Client: A glycine, with no side chain to cover its backbone, sits in a helix at the binding site. The target is a Pseudonocardiaceae transcription regulator PadR N-terminal domain-containing protein, and the binder is an antibody Fv.

Target: MVARREPKMTLPTQLVLGVLLAEPDKEHYGLEVCQAAGLPSGTVHPILARLESCGWVTSQWEEVDPREQGRPRRRYYRMTPDGVAAAQAAVARAHGSITRLGLLRAHPAGGT

Starting Fv: VH: EVQLVQSGAEVKKPGESLKISCKGSGYDFILYAIGWVRQMPGKGLEWMGYILPFPNIIRYSEKFKVQVTISADKSISTAYLQWSSLKASDTAMYYCARHAGFINYRSPMDVWGQGTLVTVSS VL: DIVMTQTPLSLSVTPGQPASISCRSSQSLLSSLGNTYLHWYLQKPGQSPQLLIYEVSNRASGVPDRFSGSGSGTDFTLKISRVEAEDVGVYYCMQSLKTPATFGQGTKVEIK

The two are predicted to dock like this:
Amino acid sequence: MVARREPKMTLPTQLVLGVLLAEPDKEHYGLEVCQAAGLPSGTVHPILARLESCGWVTSQWEEVDPREQGRPRRRYYRMTPDGVAAAQAAVARAHGSITRLGLLRAHPAGGT
Amino acid sequence: EVQLVQSGAEVKKPGESLKISCKGSGYDFILYAIGWVRQMPGKGLEWMGYILPFPNIIRYSEKFKVQVTISADKSISTAYLQWSSLKASDTAMYYCARHAGFINYRSPMDVWGQGTLVTVSS
Amino acid sequence: DIVMTQTPLSLSVTPGQPASISCRSSQSLLSSLGNTYLHWYLQKPGQSPQLLIYEVSNRASGVPDRFSGSGSGTDFTLKISRVEAEDVGVYYCMQSLKTPATFGQGTKVEIK
Repeated sequence: MVARREPKMTLPTQLVLGVLLAEPDKEHYGLEVCQAAGLPSGTVHPILARLESCGWVTSQWEEVDPREQGRPRRRYYRMTPDGVAAAQAAVARAHGSITRLGLLRAHPAGGT
Repeated sequence: EVQLVQSGAEVKKPGESLKISCKGSGYDFILYAIGWVRQMPGKGLEWMGYILPFPNIIRYSEKFKVQVTISADKSISTAYLQWSSLKASDTAMYYCARHAGFINYRSPMDVWGQGTLVTVSS
Repeated sequence: DIVMTQTPLSLSVTPGQPASISCRSSQSLLSSLGNTYLHWYLQKPGQSPQLLIYEVSNRASGVPDRFSGSGSGTDFTLKISRVEAEDVGVYYCMQSLKTPATFGQGTKVEIK
């Protein structure tokens, strides 16, 4: 059985997860994630790889002919059902610690 | 307590610009989406779009995409809805509302501002 | 866009009697993640909308237990077991599965 280790919740990882969690069943291209998170591709792609290795995302190549498109095929990413739940919990825990130290701010909503 | 406080009512003429505000308090503003909802006089609710301040994601309903600009100033926990040129048909009540889920636009809107009445007439 | 259709559009109820409002979506509101993104709001006269029920059947904080929600897929119901004077206003169903989020037309509930 592959060990499902939670990724470290570094700020870049939280930013990438924020982009993915905002629209959790959307297919995101890697460049789109970089632009939305405000991070270089050299930072984002290793994060996406770690998220895939722990089962929080899956990826697929787009099903288009590169010759018709005039560009290489792009890889897109989608969160898994288990990944959405785990990522929401992990980001909430990471942010909750900061919120408690930052005085009197509301905790993340748990009502959904 | 979580609150959204909107700027006051506006009376404008067609062609004028306007920027209305929605200030959040009592929670971590940057980690929850703020949606904007229009209610024309005597009509129902229309979702216009949202902003998630962190990591600065903005999405519009296609109906409103070219008519308004949604933005935020994270340093003062304030979201904005802005028109460059108002029309009489923009006369409506405008609400901001927070999405309840931590970084989740699909969550319901659980906290609403009091509304900003915008009246555009010549 | 997902079209949300409410019936009836107007409802006049004797105090203490039950009320039932139907909401139908033009497509299933069940996400690939197992959540059903159907919510109910009440707008009392002169007030902002308030959340009553989220994800079909969960009451928001502070909502009395006389309010209940049910349904699945494309068909949903809000029930008020005994209508009180404070329950007057316009009830909206709303989907948040697909952008743009969309509301039903509203159901006006009055006391007769």

Consultant: That glycine is target G18. Numbering runs sequentially along each chain, not by an antibody scheme. All structures and binding changes here are computed, not measured. Each design is compared with the template, the best one so far.

Client: Heavy-chain Y105 rests against target A22. Does Y105R confer improved recognition?

Consultant: Yes, predicted recognition improves. The pose shifts, and R105 forms a salt bridge with target E23 and a backbone-to-backbone hydrogen bond with A22. Either could explain the gain. Y105R enters the template.

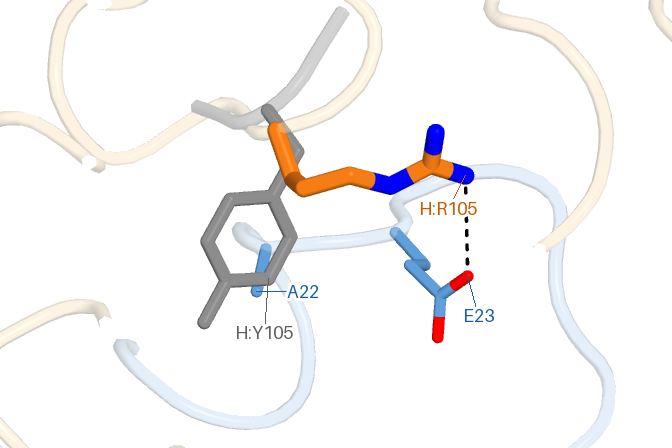
Heavy-chain Y105R, with the old side chain gray, the new one orange, and target A22 and E23 blue. The close-ups each come from a single predicted structure, whose polar contacts are dashed; only those that persist from model to model count as bonds in the text.

Client: Heavy-chain Y27 has no steady target contact. If Y27E were made, would binding suffer?

Consultant: Yes, predicted binding would suffer. E27 only grazes target R100, the pose moves, and heavy-chain F102 leaves target Q88. The tyrosine may support the shape of its own loop.

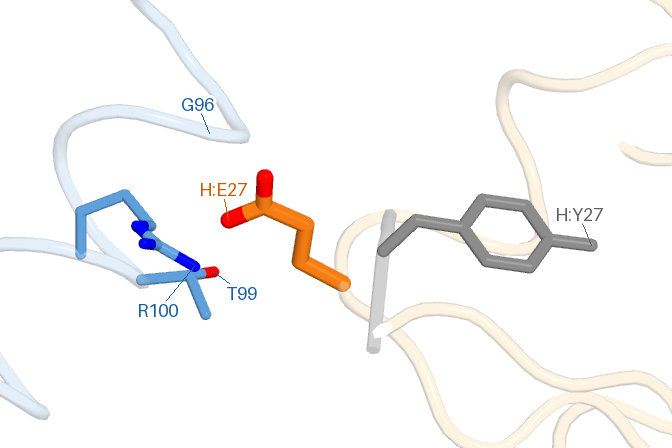
Heavy-chain Y27E near target G96, T99 and R100, with the old binder laid onto the new pose.

Client: Heavy-chain L52 brushes target G18 and A22, and light-chain S31 hydrogen-bonds to target D25. Say whether heavy-chain L52M + light-chain S31E hurts or helps.

Consultant: It hurts predicted binding. The pose shifts, and neither new residue holds a contact. Glutamate may be repelled by D25, but the two substitutions' effects cannot be separated.

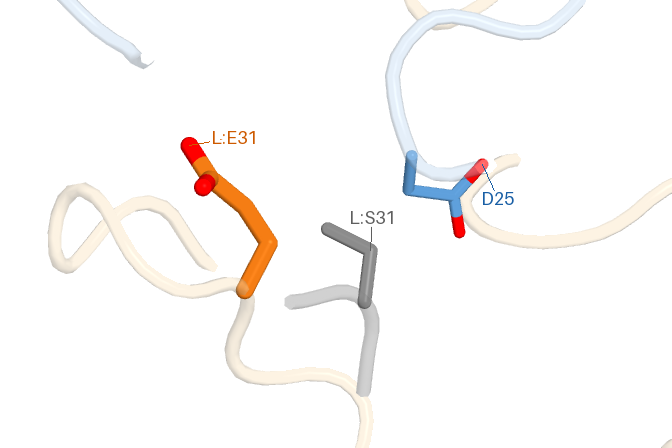
Light-chain S31E beside target D25.

Client: Heavy-chain P55 lies against target L15, G18 and V19, while heavy-chain N56 has no stable contact. Does P55V + N56L improve recognition?

Consultant: Yes, modelled recognition improves. V55 keeps proline's partners, while L56 packs against target A36 and bonds to it backbone to backbone. In the shifted pose, heavy-chain L52, F54 and I57 also gain packing. This loop, CDR-H2, probably fits the nonpolar surface better, though neither substitution can take sole credit. Both join the template.

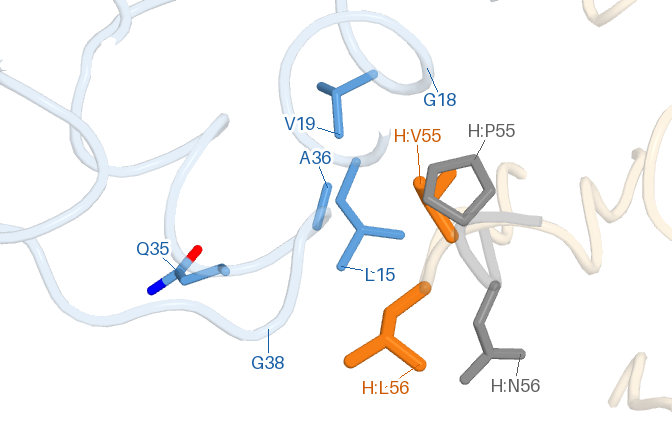
Heavy-chain P55V + N56L with target L15, G18, V19 and A36.

Client: Heavy-chain I103 contacts target G18, L21 and A22, and light-chain S32 skims target D25 and R78. Would binding suffer with heavy-chain I103M + light-chain S32Q?

Consultant: No, it is predicted to hold steady. M103 covers much the same patch, and Q32 hydrogen-bonds to R78. An exposed hydrogen bond may gain little over bonding to water. The template stays.

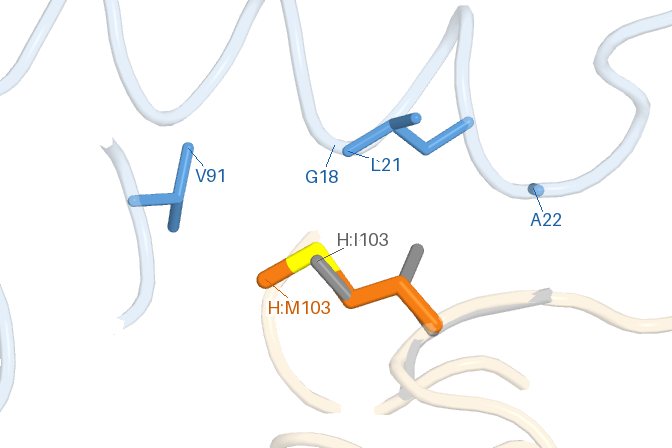
Heavy-chain I103M among target G18, L21, A22 and V91.

Client: Light-chain T99 hydrogen-bonds to target E23. Does T99H hurt or help?

Consultant: Neither, in the prediction. H99 loses that bond and heavy-chain R105 loses its salt bridge, but heavy-chain Y50 and R59 engage E23 instead, which probably compensates.

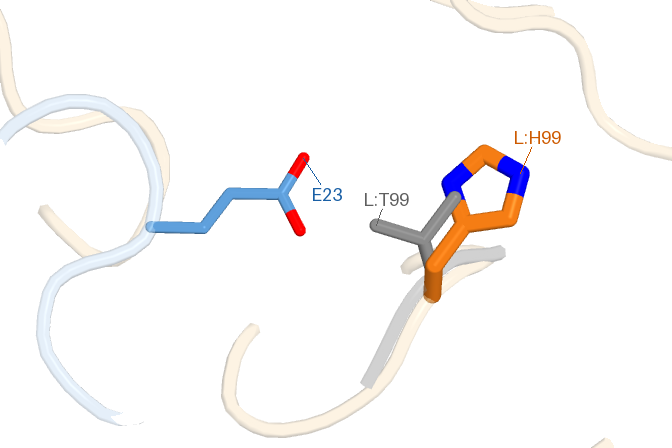
Light-chain T99H near target E23.

Client: Heavy-chain I57 sits against target V19 and A36. Does I57W confer improved recognition?

Consultant: No, predicted recognition worsens. Tryptophan keeps both partners and also reaches target A22, E23, K26, H28 and E32. But the pose shifts, and heavy-chain CDR-H3 loses packing on target A22 and P24, along with the backbone bond from R105. The bulky ring seems to gain contacts at another loop's expense.

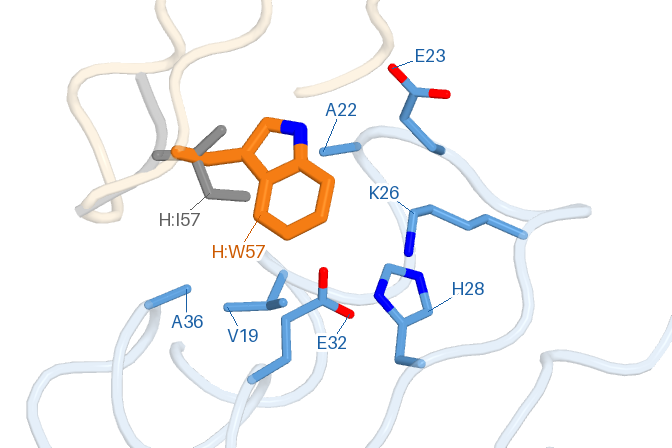
Heavy-chain I57W with target V19, A22, E23, K26, H28, E32 and A36.

Client: Light-chain S61 makes no lasting target contact. If S61R were made, would binding suffer?

Consultant: No, modelled binding would hold steady. Arginine finds no steady partner either, presumably because the position lies outside the interface.

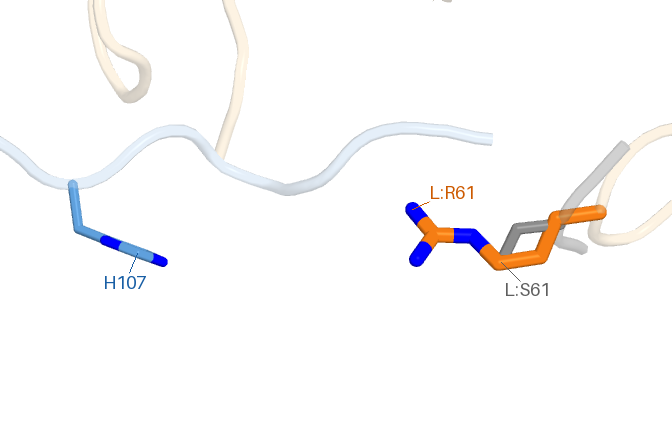
Light-chain S61R and target H107.

Client: Heavy-chain R105 has its backbone bond to target A22 and its salt bridge to E23. Say whether R105V hurts or helps.

Consultant: It helps predicted binding. Valine keeps the backbone bond, while heavy-chain Y50 and R59 take over E23. Arginine and valine both make the bond that tyrosine lacks, suggesting that backbone placement matters more here than charge. R105V goes into the template.

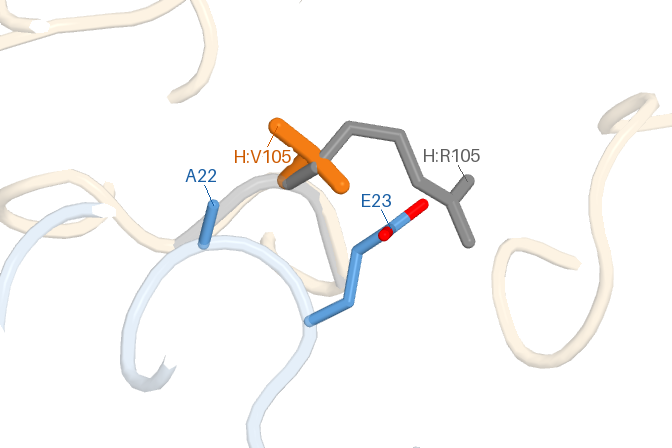
Heavy-chain R105V beside target A22 and E23.

Client: Heavy-chain F102 lies across target Q88, V91 and A92, and light-chain S32 just reaches target D25 and R78. Does heavy-chain F102I + light-chain S32W improve recognition?

Consultant: No, computed recognition worsens. The pose changes, with W32 spreading over target D25 and R78 through P81, while I102 has only a backbone hydrogen bond to Q88. Lost helix packing or the tryptophan's bulk could be responsible.

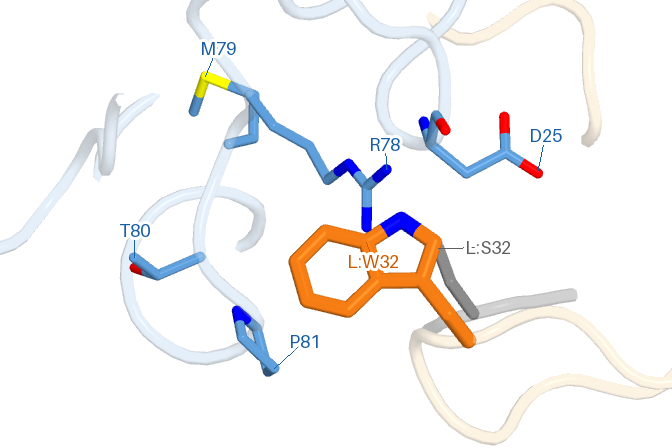
Light-chain S32W with target D25, R78, M79, T80 and P81.

Client: Heavy-chain F54 covers target Q14, L15 and G18. Would binding suffer with F54Q?

Consultant: Yes, predicted binding would suffer greatly. Glutamine scarcely reaches Q14 and L15, and the pose shifts. The ring probably fills space left open by the glycine, burying surface that a flexible polar side chain covers poorly.

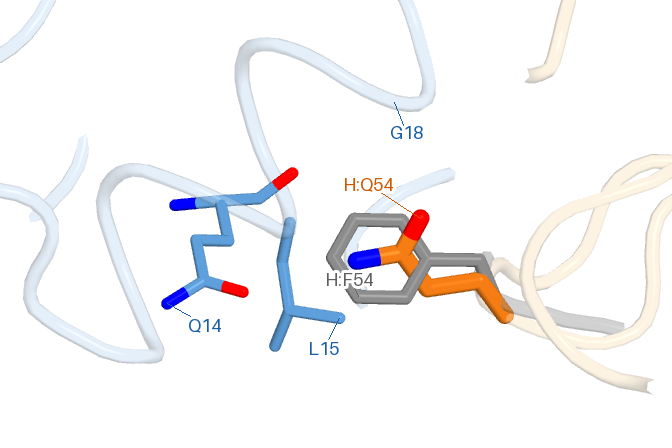
Heavy-chain F54Q near target Q14, L15 and G18, with the old binder laid onto the new pose.

Client: Back to heavy-chain F102, on target Q88, V91 and A92. Does F102L hurt or help?

Consultant: Neither, as modelled. Leucine still packs against Q88 and A92 and adds a backbone hydrogen bond to Q88, while nearby heavy-chain residues pick up target P108. An aromatic ring appears dispensable here. The template keeps F102.

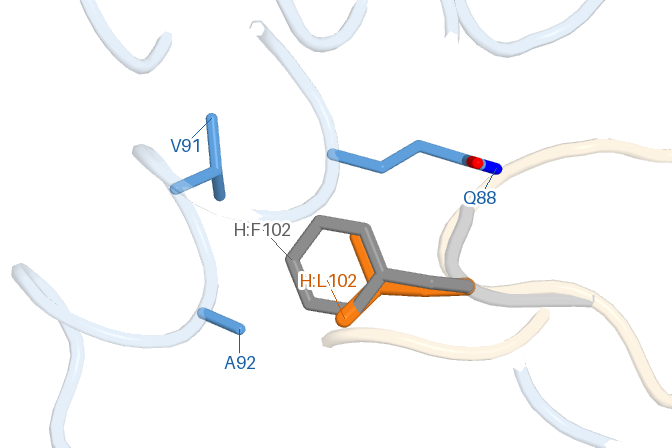
Heavy-chain F102L with target Q88, V91 and A92, the old binder overlaid on the new pose.

Client: Heavy-chain Y50 hydrogen-bonds to target E23. Does Y50F confer improved recognition?

Consultant: No, predicted recognition is unaffected. The bond disappears with the hydroxyl, and light-chain S32 gains one to target R78. The lost bond is probably minor or offset.

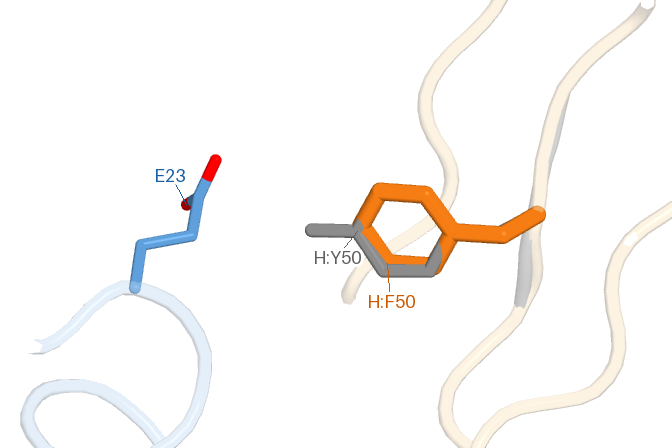
Heavy-chain Y50F near target E23.

Client: Heavy-chain L52 now packs against target A22. If L52N were made, would binding suffer?

Consultant: Yes, it is expected to suffer. Asparagine only brushes target G18 and A22. Although similar to leucine in size, its polar amide likely suits this nonpolar patch less well.

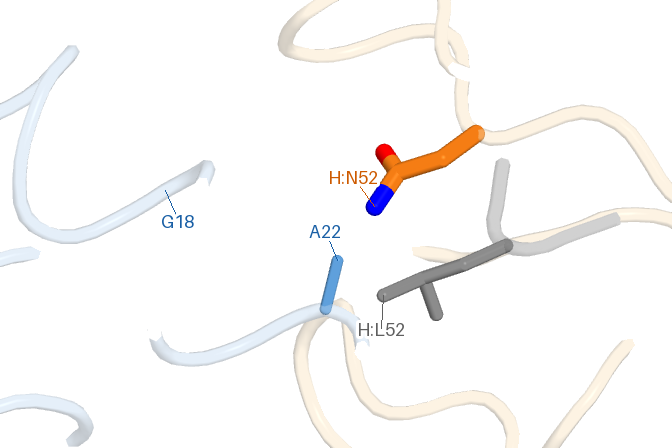
Heavy-chain L52N beside target G18 and A22.

Client: Light-chain S32 lightly touches target D25 and R78. Say whether S32N hurts or helps.

Consultant: Neither, by prediction. Asparagine settles against D25, but this contact at the rim apparently adds little.

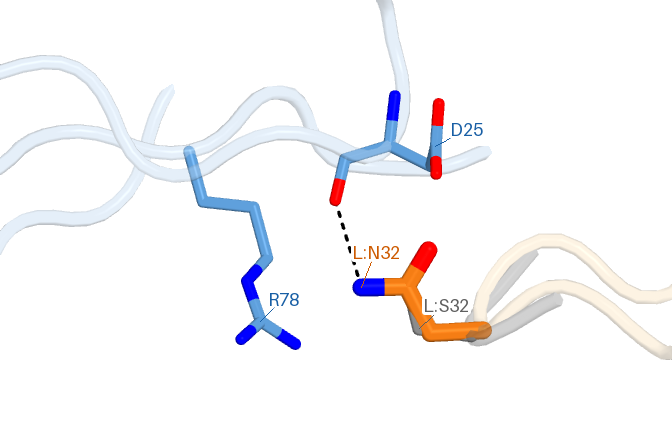
Light-chain S32N with target D25 and R78.

Client: Heavy-chain R59 forms a salt bridge with target E23, close to the like charge of target K26. Light-chain L33 contacts target P24, D25 and P81. Does heavy-chain R59Y + light-chain L33F improve recognition?

Consultant: No, modelled recognition is about the same. In a shifted pose, Y59 has no steady contact and F33 lies against target D25 and R78. Relief of the repulsion might balance the lost bridge, but the paired substitutions leave that uncertain.

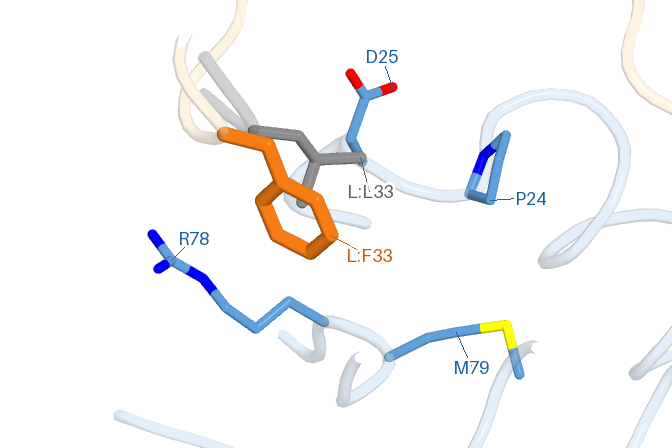
Light-chain L33F near target P24, D25, R78 and M79, the old binder overlaid on the new pose.

Client: Take heavy-chain F54 again, on target Q14, L15 and G18. Would binding suffer with F54S?

Consultant: Yes, predicted binding would suffer severely. No reliable pose emerges, so there are no new contacts to interpret. As with glutamine, losing the large nonpolar ring is the likely cause.

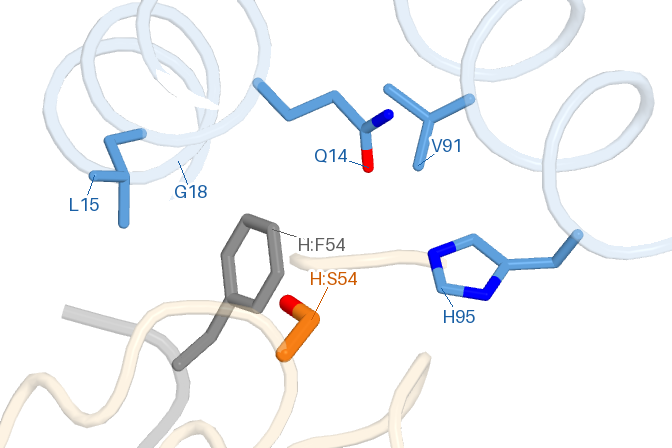
Heavy-chain F54S with target Q14, L15, G18, V91 and H95.

Client: Which design ranks highest overall?

Consultant: The one carrying heavy-chain P55V + N56L + Y105V. Its predicted binding is far better than the starting Fv's, with moderate confidence in the modelled interface.

Final Fv: VH: EVQLVQSGAEVKKPGESLKISCKGSGYDFILYAIGWVRQMPGKGLEWMGYILPFVLIIRYSEKFKVQVTISADKSISTAYLQWSSLKASDTAMYYCARHAGFINVRSPMDVWGQGTLVTVSS VL: DIVMTQTPLSLSVTPGQPASISCRSSQSLLSSLGNTYLHWYLQKPGQSPQLLIYEVSNRASGVPDRFSGSGSGTDFTLKISRVEAEDVGVYYCMQSLKTPATFGQGTKVEIK

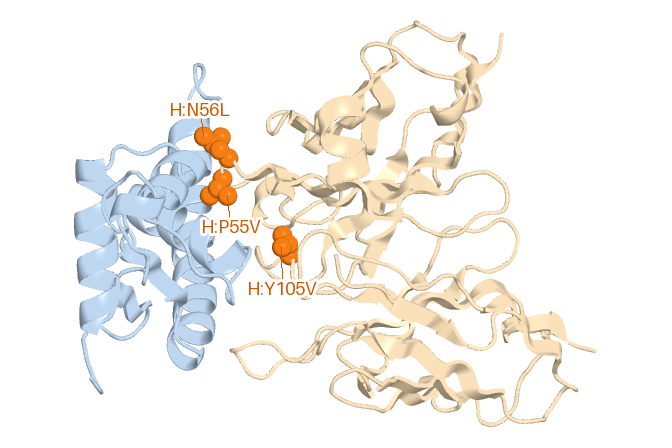
The final complex, with the target pale blue, the binder pale orange, and side chains that differ from the start as orange spheres.

Client: What does this target want from a binder?

Consultant: The predictions favor nonpolar cover around target G18. Heavy-chain F54 matters most among the positions varied, supported by leucine at 52, the V55 and L56 pair, and a moderately sized isoleucine at 57. In heavy-chain CDR-H3, they favor phenylalanine or leucine at 102 against target Q88 and A92, a nonpolar residue at 103, and valine at 105, with its backbone bonded to target A22.

The polar edge looks more forgiving. Heavy-chain R106 pairs with target D25, though no substitution tests it, and target E23 can change partners with little predicted cost.

The predictions argue against polar replacements at heavy-chain 52 and 54, tryptophan at heavy-chain 57, and glutamate at heavy-chain 27. They also disfavor light-chain S31E and S32W, less certainly, since each comes with a second substitution. A larger side chain that touches more of the target can still lower predicted binding if it unseats a neighboring loop.